Student: How does a binder grip a surface that mixes exposed acidic side chains with greasy patches? That is the problem at this site on a bacterial RelE/ParE family toxin, from a type II toxin-antitoxin system.

The target sequence is: MTLQVFQSPLFERQKKHLHPKEIGILDDVIRRLSDDPQIGQEKKGDLASVCVYKFKVKTRLLLLAYEFNESELLLISIESHQHFYRDLKRYIKA

The starting nanobody is: QVQLVESGGGLVQAGGSLRLSCAASGAVSSLRAVTWFRQAPGKEREFVAAVRLRYDVTTYLPSVKGRFTISRDNAKNTVYLQMSSLKPEDTAVYYCGGKRGFRALREGNVDYWGQGTQVTVSS

Folding the sequences together gives this model.
Amino acid sequence: MTLQVFQSPLFERQKKHLHPKEIGILDDVIRRLSDDPQIGQEKKGDLASVCVYKFKVKTRLLLLAYEFNESELLLISIESHQHFYRDLKRYIKA
Amino acid sequence: QVQLVESGGGLVQAGGSLRLSCAASGAVSSLRAVTWFRQAPGKEREFVAAVRLRYDVTTYLPSVKGRFTISRDNAKNTVYLQMSSLKPEDTAVYYCGGKRGFRALREGNVDYWGQGTQVTVSS
């Protein structure tokens, strides 16, 4: 099962600021998630239905927020750990 | 229990513009997406555009991308479809649909439908 990938405006902006090596690894992560989106951690509370996948590039820990359904993978944000949850909560606040 | 009412349809010459409105009332906080579909006579209903409300993500049918823009006014619980550079092939009844939860943007996943508004583009 391979999901169709979509990107939020926030994700698009954040990806542009990643180092080329980080982008390469992120693209591999996105391919893995499009085939098996359940490898991330589903969140609760304010972030209900949002999943987070953590991965390292050298010494940096990057967190990828996403949602998925039976056919689609929506990439929400990509950020290092320090402000990730605060920024994500602010972005999805209605 | 969400009610959707489309408006703004009409007759317009090719190259012209129209703005459609989809006004939502009732339990509007339950909506995660608003989608526009259209149906020309003798054809199946086709996806046109959508906005996923939680992340403000928009999606467009390729043939309308660059000509149509979806936007919204949260104070009025209204989603707009600005249609520009209209062509005779855009002639159809336009429907807005409301979706709960994060679902694929197919018509079978629409929870609430409006009544439709006619758009006619003459040459």
């Amino acid at each position: 099962m391979t999901l169709q990938v979509f990107q939020s405006p926030l994700f698009e902006r954040q990806k542009k600021h990643l180092h080329p090596k980080e982008i390469g690894i992120l693209d591999d992560v996105i391919r893995r998630l499009s085939d098996d989106p359940q490898i991330g951690q589903e969140k609760k509370g304010d972030l209900a239905s949002v999943c987070v996948y953590k991965f390292k590039v050298k010494t940096r820990l990057l967190l990828l927020a996403y949602e998925f359904n039976e056919s689609e993978l929506l990439l929400i944000s990509i950020e290092s750990h320090q402000h990730f949850y605060r920024d994500l909560k602010r972005y999805i606040k209605a | 229990q969400v009610q959707l009412v489309e408006s703004g349809g009409g007759l317009v010459q090719a190259g012209g513009s129209l703005r459609l409105s989809c006004a939502a009332s009732g339990a509007v906080s339950s909506l995660r997406a608003v989608t526009w579909f259209r149906q020309a006579p003798g054809k199946e209903r086709e996806f046109v555009a959508a906005v996923r409300l939680r992340y403000d993500v928009t999606t467009y049918l390729p043939s309308v991308k660059g000509r149509f823009t979806i936007s919204r006014d949260n104070a009025k619980n209204t989603v707009y479809l600005q249609m520009s550079s209209l062509k005779p092939e855009d002639t159809a009844v336009y429907y807005c649909g409301g979706k709960r939860g994060f679902r694929a943007l197919r018509e079978g996943n629409v929870d609430y439908w409006g009544q439709g508004t006619q758009v006619t583009v003459s040459s």

Tutor: Covering a charge costs it water, so it generally needs a polar partner, while nonpolar patches need a matching shape. All structures and binding effects here are computed by a prediction model, not measured. Numbering is sequential along each chain, with no antibody scheme.

At the start, the binder's R32 in CDR1 and R54 in CDR2 form salt bridges with target E67, and its R52 pairs with target E72. Binder Y55 and V57 cover nonpolar surface around target L74.

Student: In the binder's CDR3, F102 lies against target E67, F68, N69 and L74. What does F102T do?

Tutor: It gives a large predicted gain and becomes the working design. T102 still touches E67, and its backbone hydrogen-bonds to N69. Binder R54 also gains a hydrogen bond to the target's D46 backbone. A smaller, polar side chain may let the loop settle better beside this acidic strand.

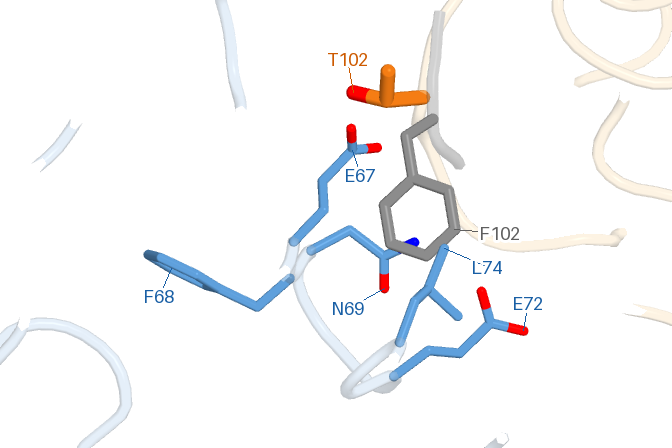
F102T beside target E67, F68, N69 and L74, with the old side chain gray, the new one orange and target residues blue. Here and below, any dashes link polar atoms that lie close in one sampled model; the text counts only contacts that most of the models share.

Student: Binder V57 in CDR2 now touches target F6 and S8. What about V57L?

Tutor: Predicted affinity is higher, and the substitution is kept. L57 reaches Q7 and L74 as well as F6 and S8. Leucine's extra carbon probably lets it span this patch while staying flexible enough to fit.

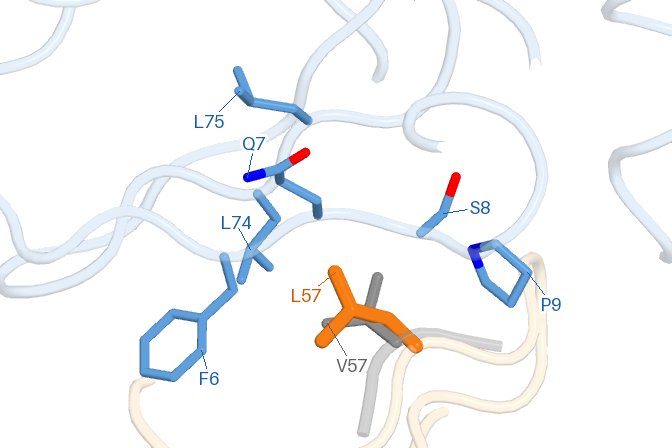
V57L with target F6, Q7, S8 and L74.

Student: V34 in the binder's CDR1 has no steady contact with the target. How does V34M fare?

Tutor: Computed binding is essentially unchanged, so valine stays. Methionine makes no steady contact either, which suggests that the position has little direct role at the interface.

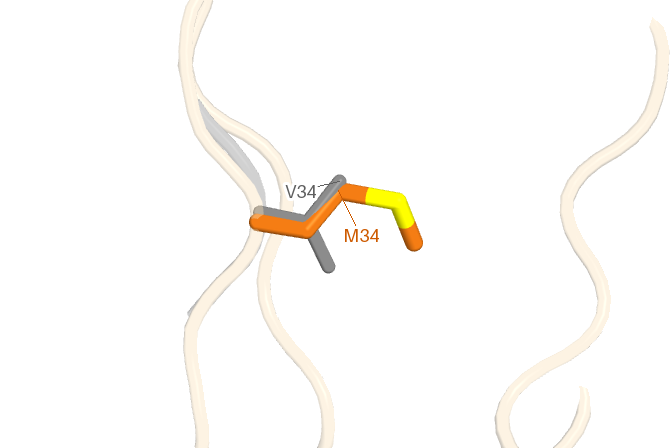
V34M, with no target residue close enough to be drawn.

Student: Binder R103 in CDR3 only grazes target N69 and E70. What happens with R103H?

Tutor: There is a large predicted loss, and the model cannot place the binder with confidence. Such faint contacts do not explain that. Arginine might help through its positive charge near an acidic loop, or by shaping CDR3.

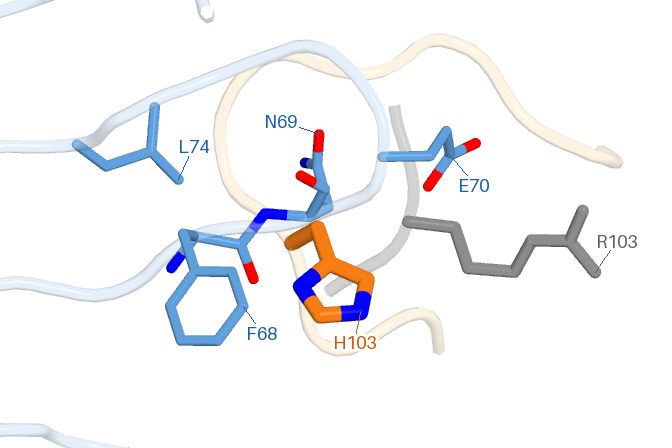
R103H laid onto the earlier design's pose, near target F68, N69, E70 and L74.

Student: The next variant combines R54N and T102P. Binder R54 hydrogen-bonds to target S49 and the backbones of D46, A48 and K93, pairs with E67 and rests on I92. T102 has its backbone bond to N69.

Tutor: It is a far poorer predicted binder, with no reliable pose. Asparagine lacks arginine's reach and charge, while proline restricts the backbone and has no amide hydrogen to donate. Either could be responsible.

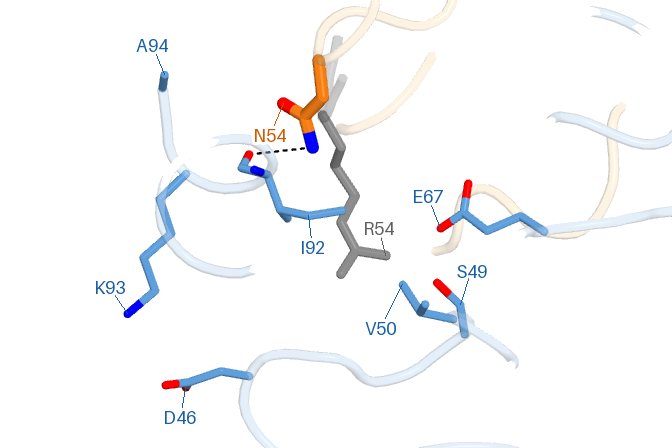
R54N with target D46, S49, E67, I92 and K93.

Student: T59, in the binder's CDR2, sits against target F6. How does T59L compare?

Tutor: Computed binding goes down, so threonine remains. L59 touches the same F6 and finds no new partner, while binder R54 loses its backbone bond to target K93. The added nonpolar bulk appears to buy nothing, though the cause of the loss is unclear.

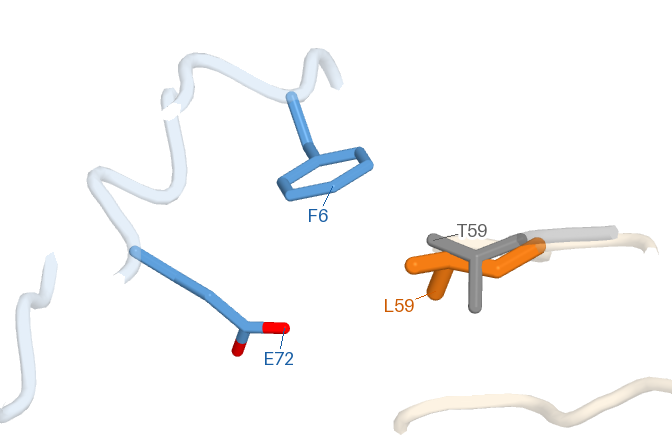
T59L near target F6 and E72.

Student: What about K99I together with A104E, both in CDR3? Binder K99 has no steady target contact, and A104 leans on target E70.

Tutor: This variant is superior by the score, and both substitutions enter the working design. I99 makes no steady contact. E104 touches and hydrogen-bonds to target S71, although it sits near the like charge of E70. Binder T102 gains a hydrogen bond to E67, while binder R106 loses a salt bridge to E70. The new bonds may outweigh those costs, but neither substitution can be credited alone.

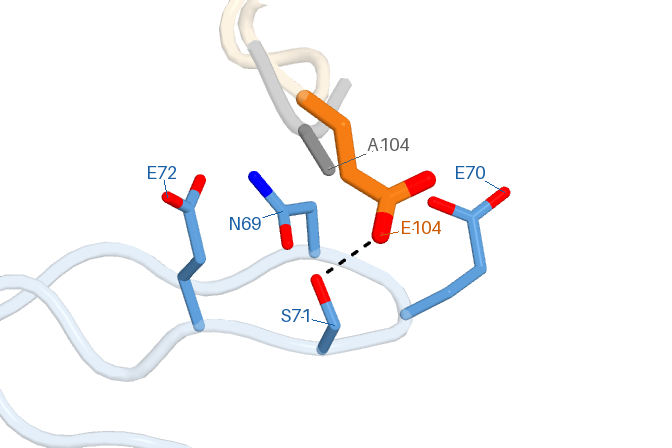
A104E beside target N69, E70, S71 and E72.

Student: Then comes R54Y with E104P. Binder R54 engages target D46, A48, S49, E67 and I92, and E104 has that bond to S71.

Tutor: Predicted affinity is much lower. Y54 keeps only the I92 contact, and P104 lies against N69 and E70 without the S71 bond. Binder R32 and R106 form salt bridges to E67 and E70 respectively, apparently too little compensation. Both sites lose polar bonds, so this pair cannot separate their effects.

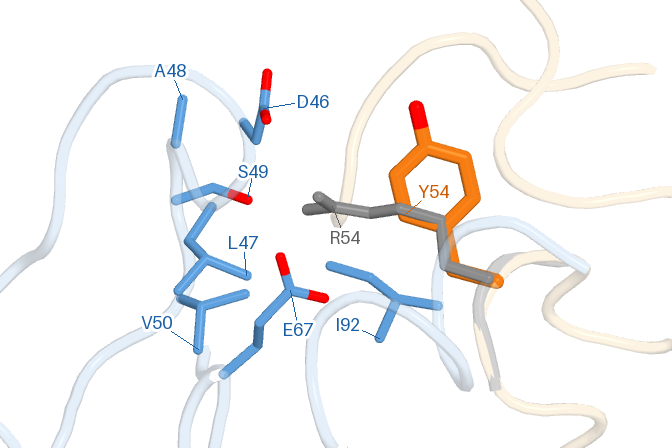
R54Y, from the variant with E104P, among target D46, A48, S49, E67 and I92.

Student: Binder L57 covers target F6, Q7, S8 and L74. What does L57R do there?

Tutor: The variant is far inferior by the score. R57 finds no steady contact, and binder R54 loses its hydrogen bonds to D46, A48 and S49. A long, charged side chain seems ill suited to this patch, and the disturbance spreads along CDR2.

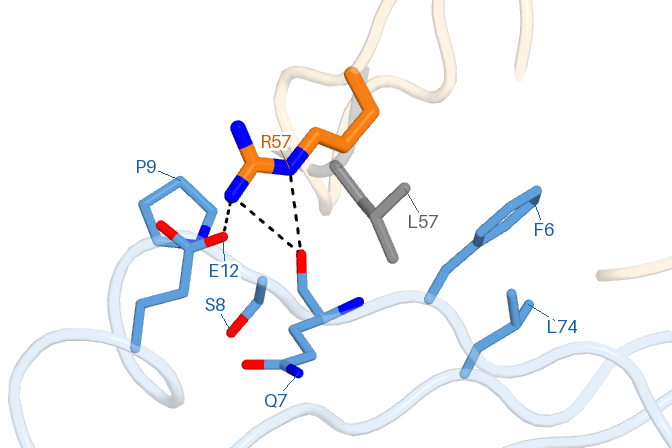
L57R near target F6, Q7, S8 and L74.

Student: Binder R52 has a salt bridge to target E72 and contacts L74. And R52Y?

Tutor: That brings a large predicted loss. Y52 still touches L74 and hydrogen-bonds to E72, but the charge pairing is gone, as is the bond from binder R54 to target S49. A neutral hydroxyl is probably an inadequate partner for this glutamate.

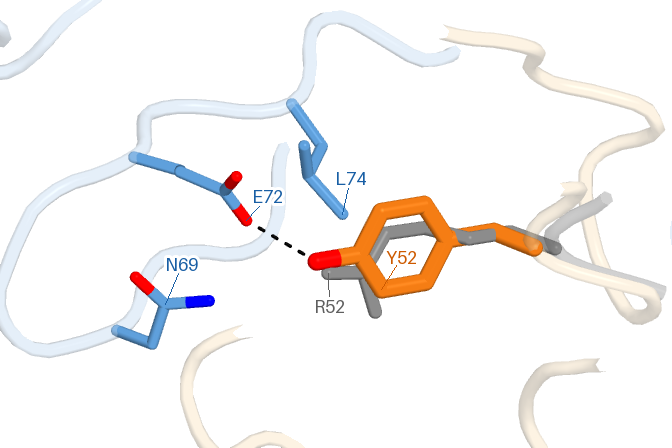
R52Y with target N69, E72 and L74.

Student: What about R54Y alone, starting from arginine's contacts with target D46, A48, S49, E67 and I92?

Tutor: Computed binding goes down sharply, so the earlier pair did not need E104P to suffer. Again Y54 retains only I92, and binder R32 pairs with E67. Arginine's guanidinium can donate several hydrogen bonds while balancing a negative charge, a combination tyrosine cannot supply, and that likely accounts for the loss.

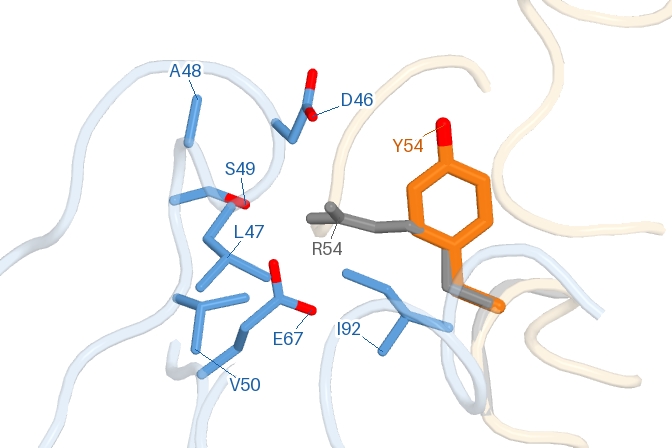
R54Y alone, among target D46, A48, S49, E67 and I92.

Student: Another variant pairs R54M with R103L. Binder R54 has the same network, and R103 now just brushes target N69 and E72.

Tutor: Predicted affinity is far lower, and no trustworthy pose emerges. Methionine keeps some of arginine's length but none of its hydrogen-bond donors, and the pair removes two positive charges near an acidic surface. Each position has already shown sensitivity, so the loss cannot be assigned to one.

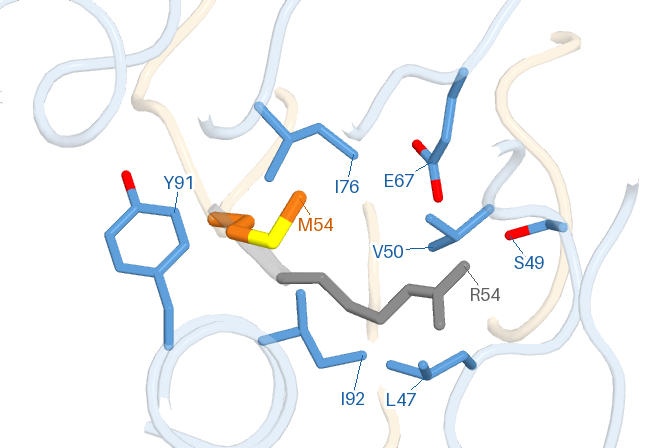
R54M near target S49, V50, E67 and I92.

Student: Binder T102 rests on target E67 and hydrogen-bonds to it. How does T102G fare?

Tutor: It is a much poorer predicted binder. G102 makes a backbone bond to N69 but loses the E67 contacts. Smallness alone therefore seems insufficient to explain threonine's advantage over phenylalanine. Its hydroxyl probably matters, and glycine may also loosen the loop.

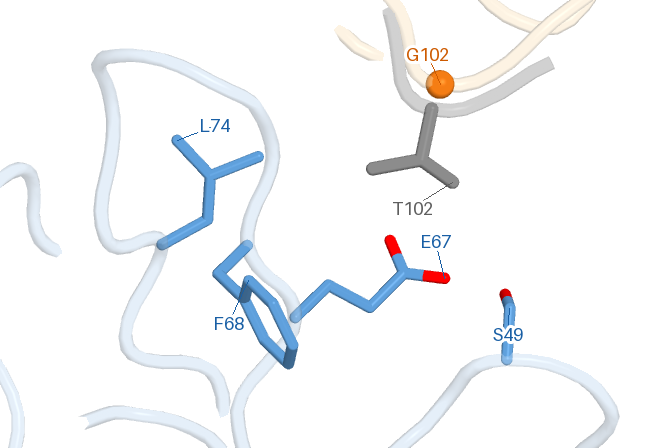
T102G near target E67, F68 and L74.

Student: Binder Y55 contacts target S8, E67, L74, I76 and Y91, with a hydrogen bond to E67 and another from its backbone to Y91. What of Y55H?

Tutor: The result is a predicted loss. H55 preserves both hydrogen bonds and still touches L74 and I76, but no longer packs against S8, E67 or Y91. Binder L57 also slips off Q7 and L74. Tyrosine's larger ring seems to fill this space better.

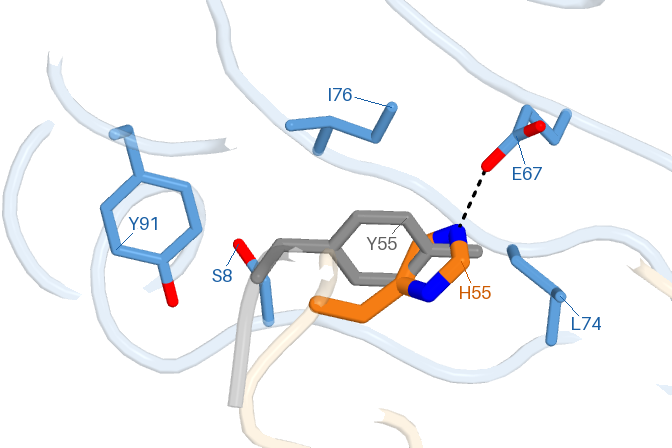
Y55H with target S8, E67, L74, I76 and Y91.

Student: Back at binder L57, on target F6, Q7, S8 and L74, what does L57F give?

Tutor: Computed binding goes down a long way. F57 touches the same residues, but binder Y55 loses contact with S8 and L74. The rigid ring may crowd its neighbour, so an unchanged set of partners need not mean an equally good fit.

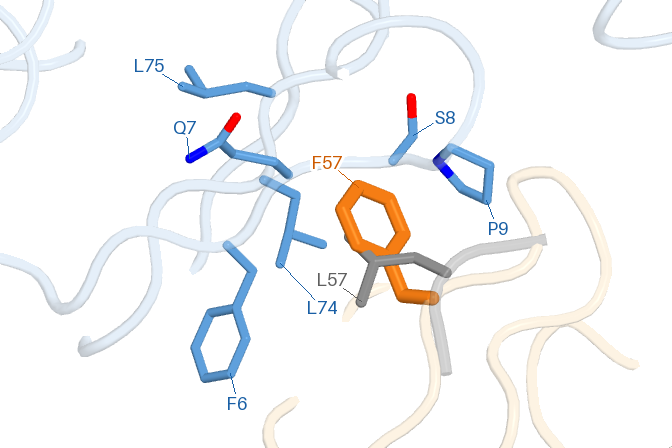
L57F against target F6, Q7, S8 and L74.

Student: And L57N, replacing the leucine on that same patch?

Tutor: By the score it is greatly inferior. N57 reaches only target F6, and binder R54 loses its bonds to D46, A48 and S49, as with L57R. Asparagine resembles leucine in outline, so its polarity is the likely problem.

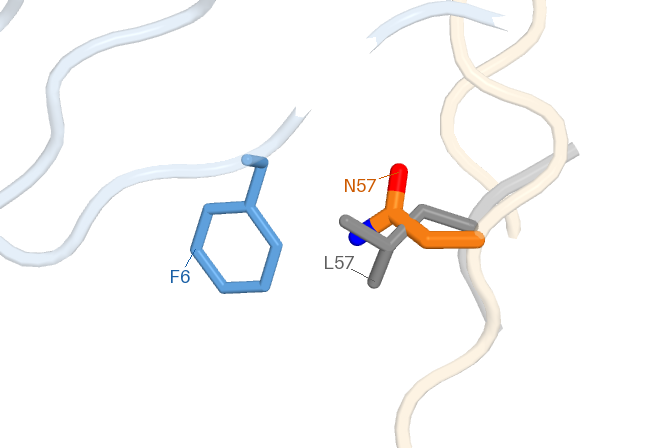
L57N near target F6, with the old binder laid onto the new pose.

Student: What about L57G, again in place of the leucine on target F6, Q7, S8 and L74?

Tutor: Predicted affinity is much lower, and the binder's placement becomes uncertain. Glycine has no side chain to cover the patch and adds backbone freedom, either of which could unsettle CDR2.

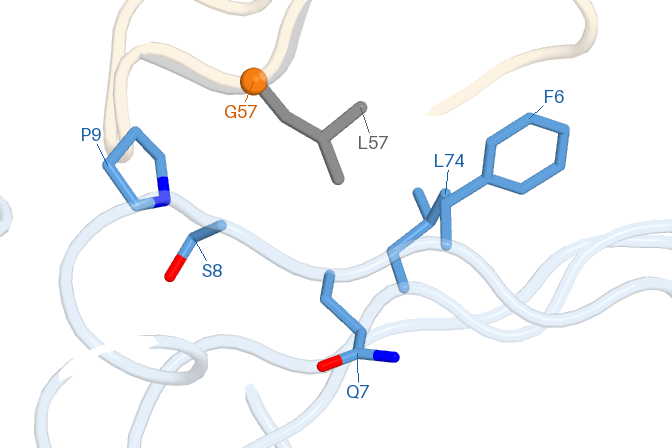
L57G laid onto the earlier design's pose, near target F6, Q7, S8 and L74.

Student: In the current working design, binder T59 hardly reaches target F6. What does T59L do in this setting?

Tutor: Computed binding stays about level, and threonine is retained. L59 does rest on F6, but the contact brings no evident benefit. The same substitution gave a predicted loss earlier, so its effect seems to depend on the rest of the binder.

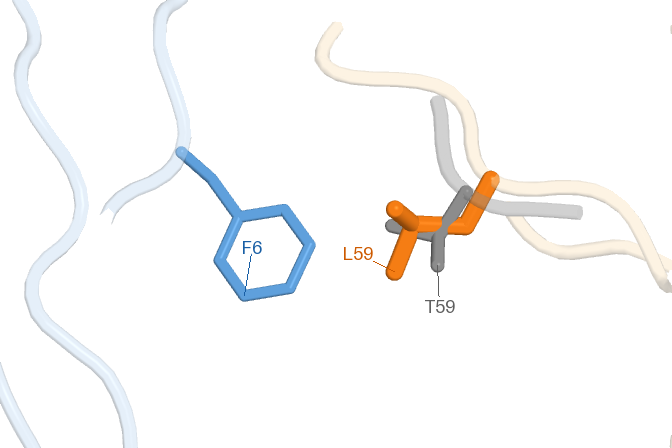
T59L beside target F6.

Student: Which design comes out best overall?

Tutor: The one carrying V57L, K99I, F102T and A104E. It is a far better predicted binder than the start, and its modelled interface is confident.

Its sequence is: QVQLVESGGGLVQAGGSLRLSCAASGAVSSLRAVTWFRQAPGKEREFVAAVRLRYDLTTYLPSVKGRFTISRDNAKNTVYLQMSSLKPEDTAVYYCGGIRGTRELREGNVDYWGQGTQVTVSS

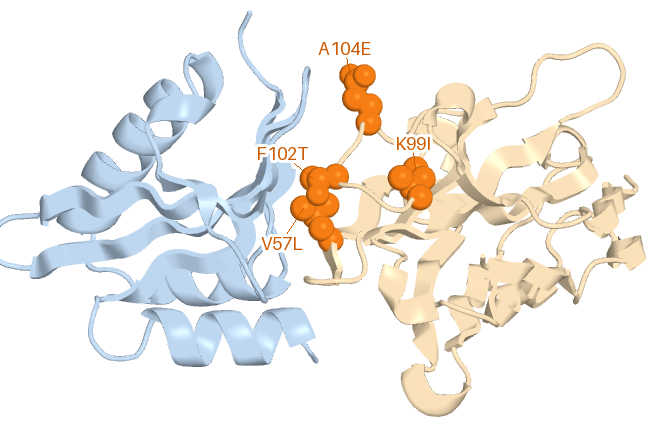
The whole final complex, with the target pale blue, the binder pale orange and side chains that differ from the start as orange spheres.

Student: So what does this target want from a binder?

Tutor: The predictions favor an interface carried mainly by CDR2. Binder R52 supplies a positive charge for target E72, and R54 pairs with E67 while bonding to D46, A48 and S49. Position 55 favors tyrosine's large, hydrogen-bonding ring over L74 and I76. Position 57 favors leucine, medium-sized and aliphatic, between target F6 and L74.

In CDR3, they favor threonine at 102, small and able to hydrogen-bond to E67, and retaining R103 despite its sparse contacts. E104, which bonds to target S71, is supported only together with I99. They argue against replacing the arginines at 52, 54 or 103, shrinking the ring at 55, putting glycine or phenylalanine at 102, or making 57 charged, polar, aromatic or glycine. Extra bulk at 34 or 59 offers no predicted gain.